# Shaping an antibody interface against an acyl carrier protein

The target was an acyl carrier protein from Planctomycetota, or possibly one domain of it. The site was largely helical, mixing hydrophobic side chains with serines and acidic residues.

Target sequence: MKNPLVIEQELLEFVSQNADYTGEMDKTVDLIDESILDSLLVTDLALFIESSYGVTLGVGDISPGKMRSVERIAQLVCTKLEKAAKAA

Starting antibody Fv: VH: QVQLVQSGAEVKKPGSSVKVSCKASGGTFSDYAISWVRQAPGQGLEWMGGIITENDSTNYAQKFQGRVTITADESTSTAYMELSSLRSEDTAVYYCARFGGEFTGLFSFDVWGQGTMVTVSS VL: QSVLTQPPSVSGAPGQRVTISCTGGNSNIGKNLLVHWYQQLPGAAPKLLIYGNRIRPSGVPDRFSGSQSGTSASLAITGLQADDEADYYCQSIEFRQQPFFFGGGTQLTVL

Structure prediction before any mutation:
């Protein structure tokens, strides 16, 4: 399994490059309250996650608790990777 | 070919509960996310909640939180929606719908059940 | 509450072009709207018509198309046919209270 800190950094870089946000982006920025995360960015992010890590997001993954920050999105990805590794 | 087949129509009294089933065929059930969407007569579509069948993770619309329970049984490839404390306003057609098994569906509902009419009358 | 606004009805004659709009408010939709479109024929379950604003699933004719600009999306139907008479719903993702919701629906009448 890829290093969780590398995953987190790659997600941070993706969000930074694809968001319409002028502030300084770090892993704890509230993507929802800052209106960074919109329906189009979530879709682009999910495509990036699938192509980069082989992880598919489902309807239950689209929630404030899981999507509020890059840190939480990285945790979601790592959790799914651990479950995929156990099923193999 | 993936299909969703729902249980038959129900007539219920106010205050009771209803449990609607949604049996999947075709494809691999553990790859599914199943949602429940209702439509009152002459009205639009209203999302109620959903379940990721792989791990039974659920999410419910705030309006239904506390009254709706969504479950899945992998051994029978069947999802269930139970709605309690029924009122006349709950009279509607209840649909189950599959969230695409891969992200290429972009969080769309690509397969729908035929609908289950639930009538709540005294 | 739904934050996607659709006109209640639209109409057109056979062979004409019609459009159906879907507009997000200033809520949890964000700055850029992504929608899916569903067709519901009389007495039938909804059917996915367009997803990701503009992608047609296999089997949907190319006279159905979608577009998006900012907080607004549009479904266009060219070469209207009697069989297009149906209700059309947009659906999008929300991130504050629940994962997604539907627009109020648009009744298309072919005259």
């Amino acid at each position: 399994m890829k290093n969780p800190l590398v995953i987190e950094q790659e997600l941070l870089e993706f969000v930074s490059q694809n968001a319409d946000y002028t502030g300084e982006m770090d892993k704890t920025v509230d993507l929802i309250d800052e209106s960074i995360l919109d329906s189009l960015l979530v879709t682009d992010l999910a495509l990036f996650i699938e192509s980069s890590y082989g992880v598919t997001l489902g309807v239950g993954d689209i929630s404030p608790g899981k999507m509020r920050s890059v840190e939480r999105i990285a945790q979601l990805v790592c959790t799914k990777l651990e479950k995929a590794a156990k099923a193999a | 070919q993936v299909q969703l087949v729902q249980s038959g129509a129900e007539v219920k009294k106010p205050g009771s509960s209803v449990k609607v089933s949604c049996k999947a065929s075709g494809g691999t059930f553990s790859d599914y996310a199943i949602s429940w969407v209702r439509q009152a007569p002459g009205q639009g579509l209203e999302w109620m909640g959903g379940i990721i069948t792989e791990n039974d993770s659920t999410n419910y619309a705030q309006k239904f939180q506390g009254r709706v329970t969504i479950t899945a049984d992998e051994s029978t490839s069947t999802a269930y929606m139970e709605l309690s404390s029924l009122r006349s306003e709950d009279t509607a057609v209840y649909y189950c719908a599959r969230f695409g098994g891969e992200f290429t569906g972009l969080f769309s509902f690509d397969v729908w059940g035929q609908g289950t009419m639930v009538t709540v009358s005294s | 509450q739904s934050v996607l606004t659709q006109p209640p009805s639209v109409s057109g004659a056979p062979g004409q072009r019609v459009t159906i709009s879907c507009t997000g408010g200033n809520s949890n939709i964000g700055k850029n709207l992504l929608v899916h479109w569903y067709q519901q024929l009389p007495g039938a379950a909804p059917k996915l018509l367009i997803y990701g604003n503009r992608i047609r699933p296999s089997g949907v004719p190319d006279r159905f198309s979608g577009s998006q600009s900012g907080t607004s999306a549009s479904l266009a139907i060219t070469g209207l046919q009697a069989d297009d008479e149906a209700d059309y719903y947009c659906q999008s993702i929300e991130f504050r209270q629940q994962p997604f919701f539907f627009g109020g629906g648009t009744q298309l009448t072919v005259l």

All structures and outcomes here came from computation, not experiment. Numbering runs sequentially along each chain, and antibody residues are labelled heavy or light. Each trial was compared with the template, the best design up to that point.

## Trial 1: Heavy Phe103Trp

Heavy Phe103, in CDR-H3, lay against target Leu47. Swapping it for tryptophan left predicted affinity about the same. The larger ring kept no steady contact, suggesting that the original ring contributed little.

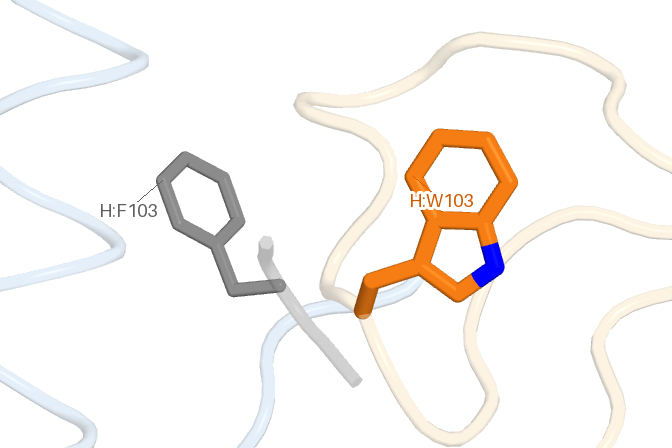
Heavy Phe103Trp, with the old binder laid onto the new pose, old side chain gray and new orange; target residues, blue in other close-ups, are too distant to appear. Only one of the repeated predictions is pictured each time, with dashes for its possible hydrogen bonds; the description keeps to bonds found in a majority of the models.

## Trial 2: Heavy Phe99Tyr

Heavy Phe99, also in CDR-H3, covered target Gly58 and Val59. Adding a hydroxyl was expected neither to help nor to hurt. The pose was uncertain, so the tyrosine's contacts could not be read.

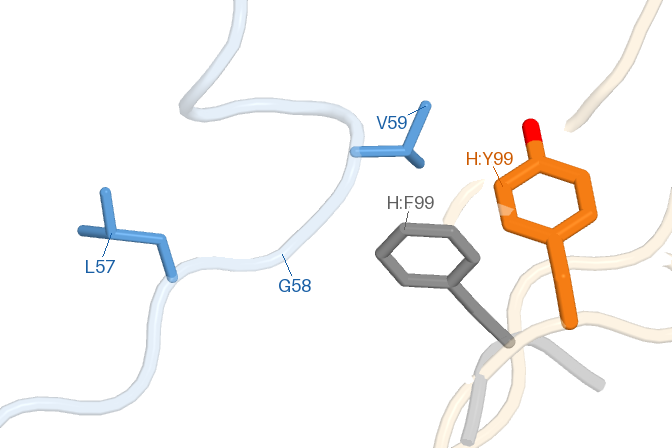
Heavy Phe99Tyr beside target Leu57, Gly58 and Val59.

## Trial 3: Heavy Phe103Val + light Asn32His

Heavy Phe103 touched target Leu47. Light Asn32, in CDR-L1, hydrogen-bonded to target Asp38 and Ser39 and rested on Leu40. The pair brought no predicted change.

The valine reached target Leu47 and Glu50. The histidine kept Leu40 and a backbone bond to Asp38, while light Ser92 picked up a bond to target Ser39, perhaps offsetting the losses.

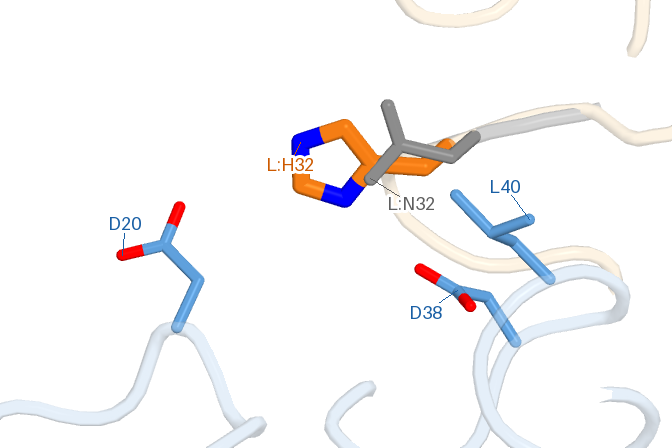
Light Asn32His with target Asp20, Asp38 and Leu40.

## Trial 4: Heavy Phe103Leu + heavy Phe107Tyr

Heavy Phe103 met target Leu47, while heavy Phe107 of CDR-H3 sat among target Val42, Ala46, Leu57 and Ile62. Predicted affinity held level.

The leucine touched target Leu47 and Glu50. The tyrosine lost Val42 but hydrogen-bonded to the Leu57 backbone, possibly an even trade of packing for a polar contact.

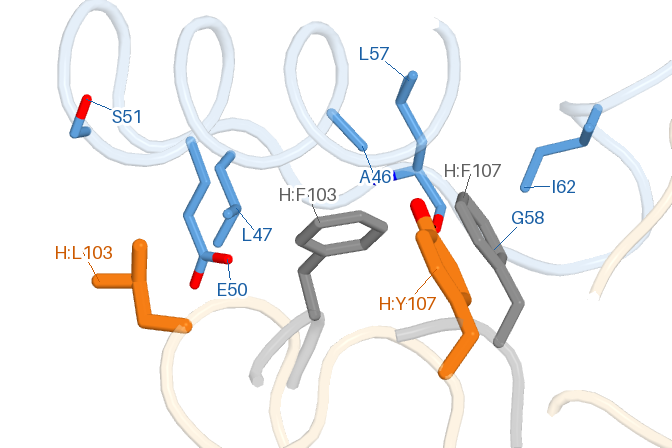
Heavy Phe107Tyr + heavy Phe103Leu near target Ala46, Leu47, Glu50, Leu57 and Ile62.

## Trial 5: Heavy Phe103Val + light Gln98Glu

Heavy Phe103 lay on target Leu47, and light Gln98, in CDR-L3, had no steady partner. This variant was expected to be a stronger binder and became the template.

The valine again met target Leu47 and Glu50, and the glutamate made no lasting contact. Heavy Phe107 gained target Thr43 and heavy Ile52 gained Gly58, so the fit may have improved indirectly. Neither swap was tried alone, leaving the credit unassigned.

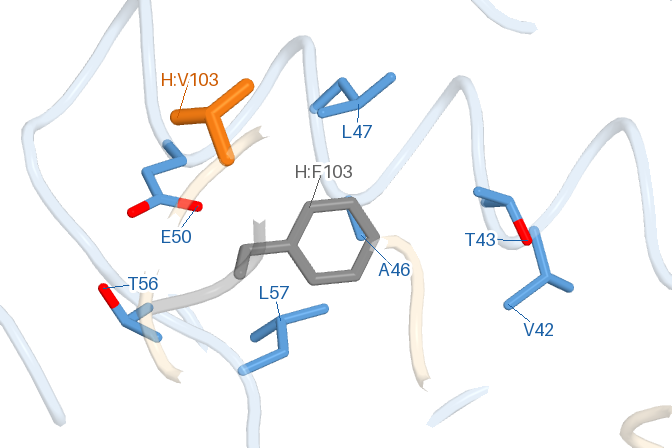
Heavy Phe103Val with target Thr43, Ala46, Leu47 and Glu50 among its neighbours.

## Trial 6: Heavy Ser35Arg

Heavy Ser35, in CDR-H1, only grazed target Val59. Arginine produced a large predicted loss. No reliable pose emerged, but a long, charged side chain plausibly found neither room nor a partner near the hydrophobic valine.

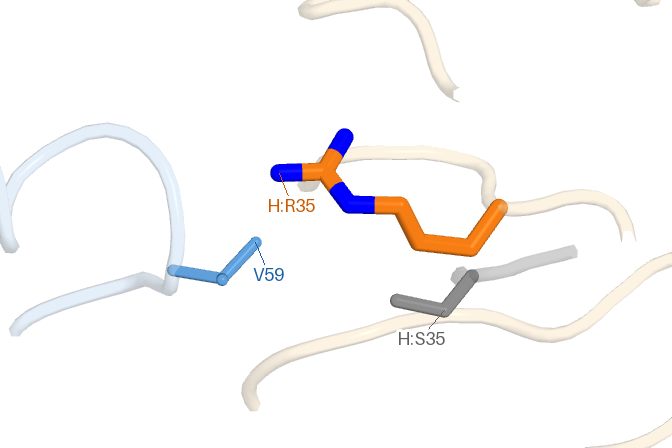
Heavy Ser35Arg beside target Val59.

## Trial 7: Heavy Ala33Gly + light Gln97Ser

Heavy Ala33 of CDR-H1 brushed target Val59, while light Gln97 of CDR-L3 had no stable contact. Together the swaps were expected to hurt. The pose was doubtful, so contacts offered no explanation; glycine might have loosened its loop, but either swap could have been responsible.

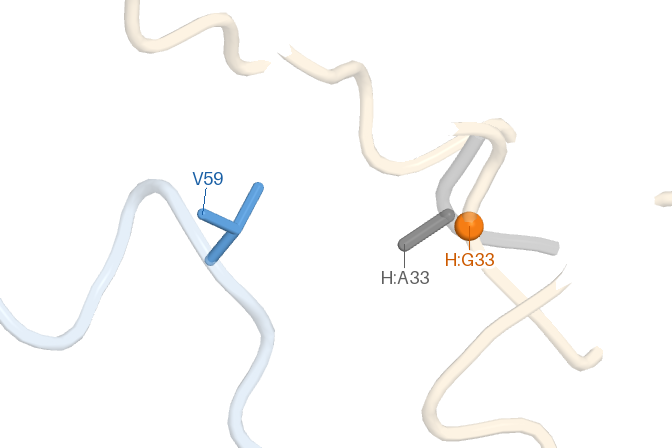
Heavy Ala33Gly next to target Val59.

## Trial 8: Heavy Ile52Leu + light Asn32Asp

Heavy Ile52, in CDR-H2, leaned on target Gly58. Light Asn32 bonded to target Asp38 and Ser39 and touched Leu40. Predicted affinity was lower.

The leucine merely skimmed target Val59, and the aspartate kept only Leu40. New hydrogen bonds from light Ser92 and Arg96 to target Ser39 and Ser35 apparently did not compensate. Repulsion from target Asp38 was a plausible cause, though the leucine may have shared the blame.

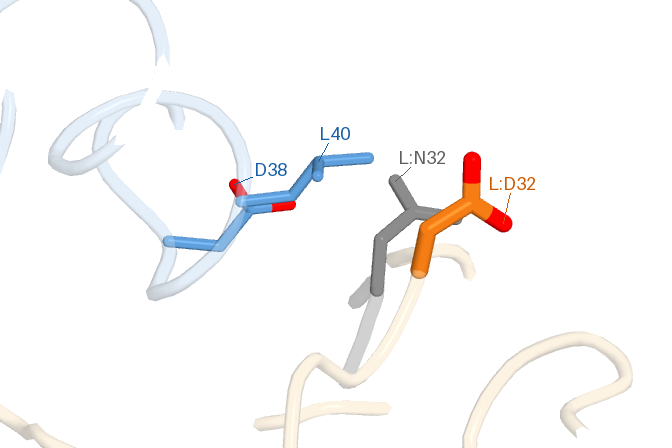
Light Asn32Asp with target Asp38 and Leu40.

## Trial 9: Light Leu34His

Light Leu34, in CDR-L1, nestled against target Ser39, Leu40 and Thr43, with a backbone hydrogen bond to Ser39. The histidine variant was expected to be a weaker binder. Its pose was unresolved, but a flat, polar ring probably suited this helical surface less well than leucine.

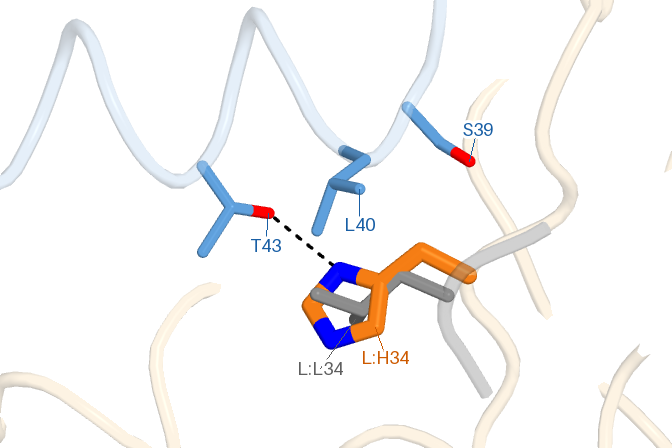
Light Leu34His near target Ser39, Leu40 and Thr43.

## Trial 10: Heavy Gly101Gln + heavy Phe107Asn

In CDR-H3, heavy Gly101 lightly touched target Glu50 and Thr56, and heavy Phe107 lay against target Val42, Thr43, Ala46 and Ile62. The result was a predicted loss, with no dependable pose. A small amide probably could not fill the ring's hydrophobic seat, although replacing glycine might also have strained the loop.

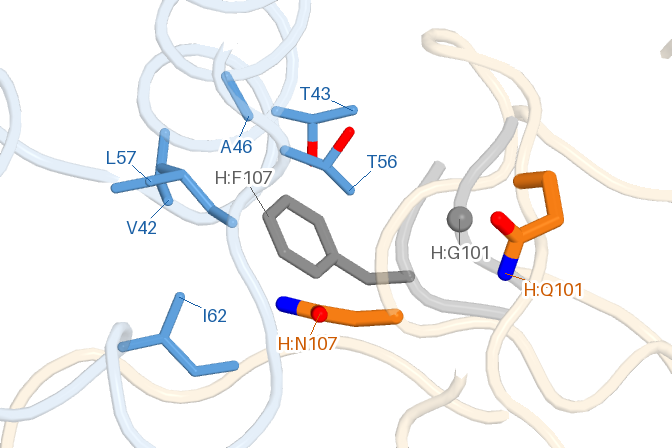
Heavy Phe107Asn + heavy Gly101Gln, laid onto the template's pose, near target Val42, Thr43, Ala46, Thr56 and Ile62.

## Trial 11: Light Pro99Leu

In the template, light Pro99 of CDR-L3 contacted target Ile62. With leucine, predicted affinity was much higher, and this became the new template.

The leucine itself held no steady contact, but the pose shifted. Heavy Val103 gained target Ala46, heavy Leu106 exchanged Leu47 for Ile62, and heavy Ile52 moved from Gly58 to Gly60. Removing proline's backbone constraint may have let the antibody settle more favorably.

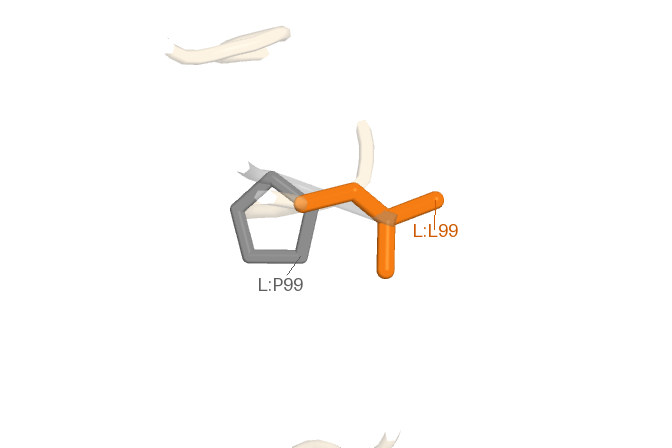
Light Pro99Leu, with the old binder laid onto the new pose and no target residue near enough to draw.

## Trial 12: Light Ile93His

Light Ile93, in CDR-L3, hydrogen-bonded to target Ser39 through its backbone. Histidine was expected to help and was carried forward. It preserved that bond and added one from its side chain to the same serine. Isoleucine's hydrocarbon side chain cannot do this, which likely explained the gain.

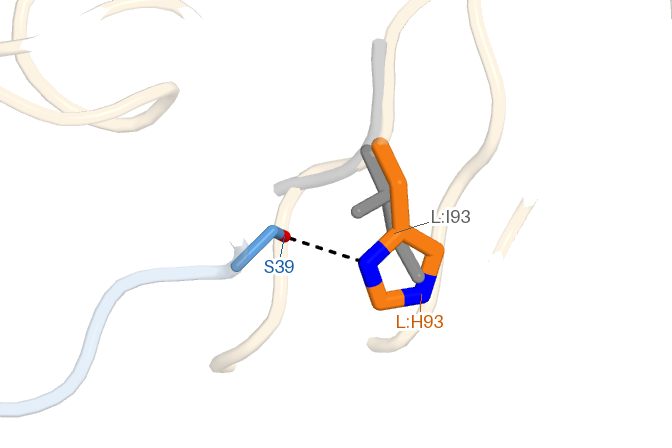
Light Ile93His beside target Ser39.

## Trial 13: Heavy Glu102Asn + light Arg96Ala

Heavy Glu102 of CDR-H3 had no regular partner. Light Arg96 of CDR-L3 lay along target Ile32 and hydrogen-bonded to its backbone and to Ser35. Predicted affinity was essentially unchanged.

The asparagine stayed unengaged, and the alanine just brushed target Ile32 and Pro64. Either the arginine's bonds were dispensable, or removing a negative charge near this acidic target offset their loss.

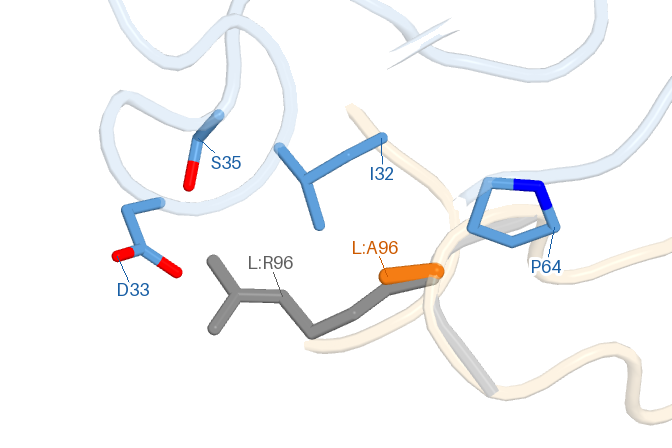
Light Arg96Ala with target Ile32, Asp33, Ser35 and Pro64.

## Trial 14: Heavy Tyr32Arg + light Phe95Val

Heavy Tyr32 of CDR-H1 grazed target Val59. Light Phe95 of CDR-L3 was surrounded by target Ile32, Leu37, Val42, Ile62, Ser63 and Pro64. A far weaker binder was predicted.

The arginine found no steady partner, and the valine touched only target Asp38. Heavy Leu106 also lost target Ile62, and heavy Phe107 lost Ser39 and Val42. Emptying the ring's hydrophobic pocket seemed the likeliest cause, though that swap was not isolated.

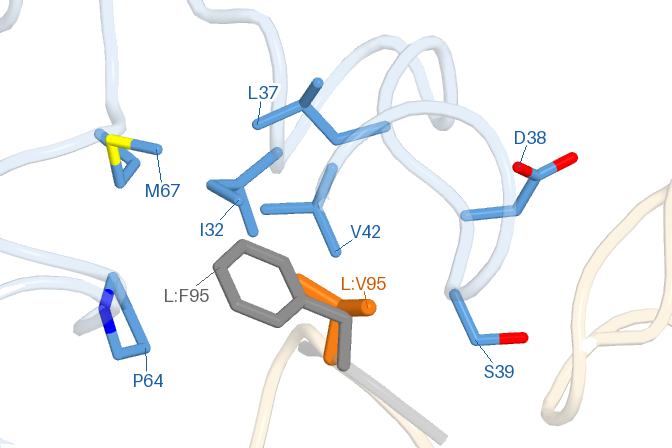
Light Phe95Val amid target Ile32, Leu37, Asp38, Val42 and Pro64.

## Trial 15: Heavy Thr104Glu

Heavy Thr104, in CDR-H3, rested on target Leu47. Glutamate made little difference to predicted affinity. It kept that contact, perhaps through its methylene groups, with the charge facing solvent.

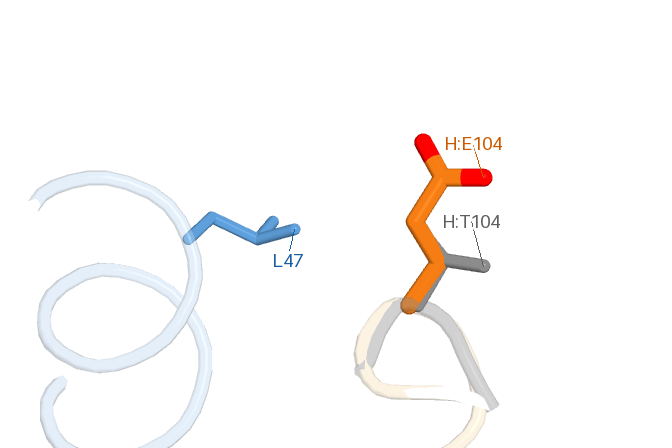
Heavy Thr104Glu next to target Leu47.

## Trial 16: Light Arg96Met

Light Arg96 packed along target Ile32 and bonded to its backbone and to Ser35. Methionine gave a predicted loss. It retained the packing but not the hydrogen bonds. Those bonds could not be the whole explanation, since alanine also lost them at no net cost, albeit alongside heavy Glu102Asn.

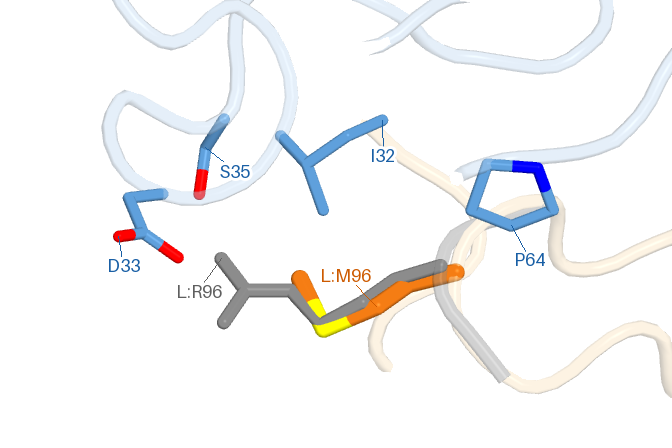
Light Arg96Met with target Ile32, Asp33, Ser35 and Pro64.

## Trial 17: Light Asn32Arg

By now, light Asn32 made only glancing contact with target Asp38 and Leu40. Arginine was expected to bind about equally well. It leaned on Leu40 without forming a salt bridge, which may be why the acidic surroundings brought no benefit.

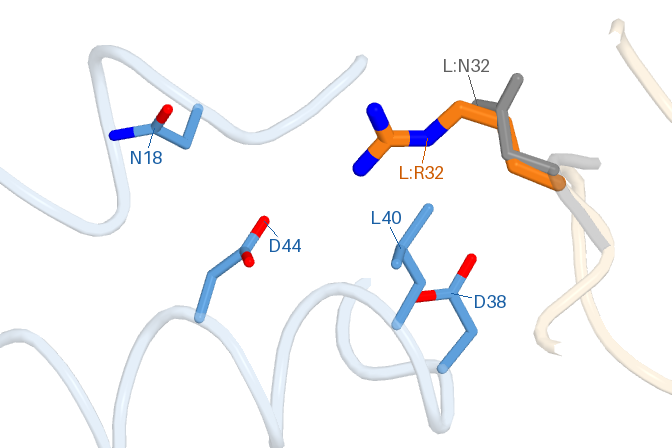
Light Asn32Arg near target Asn18, Asp38, Leu40 and Asp44.

## The resulting design

The best design came from trial 12 and carried heavy Phe103Val + light Ile93His + light Gln98Glu + light Pro99Leu. It was expected to be a much stronger binder than the start, and its interface was modelled with confidence.

Final sequence: VH: QVQLVQSGAEVKKPGSSVKVSCKASGGTFSDYAISWVRQAPGQGLEWMGGIITENDSTNYAQKFQGRVTITADESTSTAYMELSSLRSEDTAVYYCARFGGEVTGLFSFDVWGQGTMVTVSS VL: QSVLTQPPSVSGAPGQRVTISCTGGNSNIGKNLLVHWYQQLPGAAPKLLIYGNRIRPSGVPDRFSGSQSGTSASLAITGLQADDEADYYCQSHEFRQELFFFGGGTQLTVL

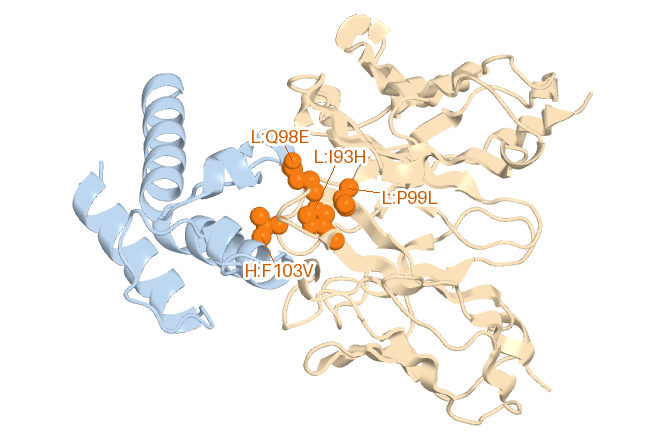
The final complex, target pale blue and antibody pale orange, with side chains that differ from the start as orange spheres.

## What this target wants

The predictions favored large hydrophobic side chains on the patch around target Val42 and Ile62, supplied by light Phe95, heavy Phe107 and heavy Leu106. At target Ser39 and Leu40, they favored leucine at light 34 and a hydrogen-bonding histidine at light 93. Leucine was strongly preferred to proline at light 99, apparently for the pose it allowed.

At the rim, light Arg96 bonded to target Ile32 and Ser35, and light Lys31, never varied, formed a salt bridge with target Asp20. Heavy 103 and 104, beside target Leu47, were tolerant.

The predictions argued against arginine at heavy 35, histidine at light 34 and methionine at light 96. With less certainty, because the swaps came in pairs, they also discouraged shrinking the aromatic residues at light 95 and heavy 107, or placing an acid at light 32 beside target Asp38.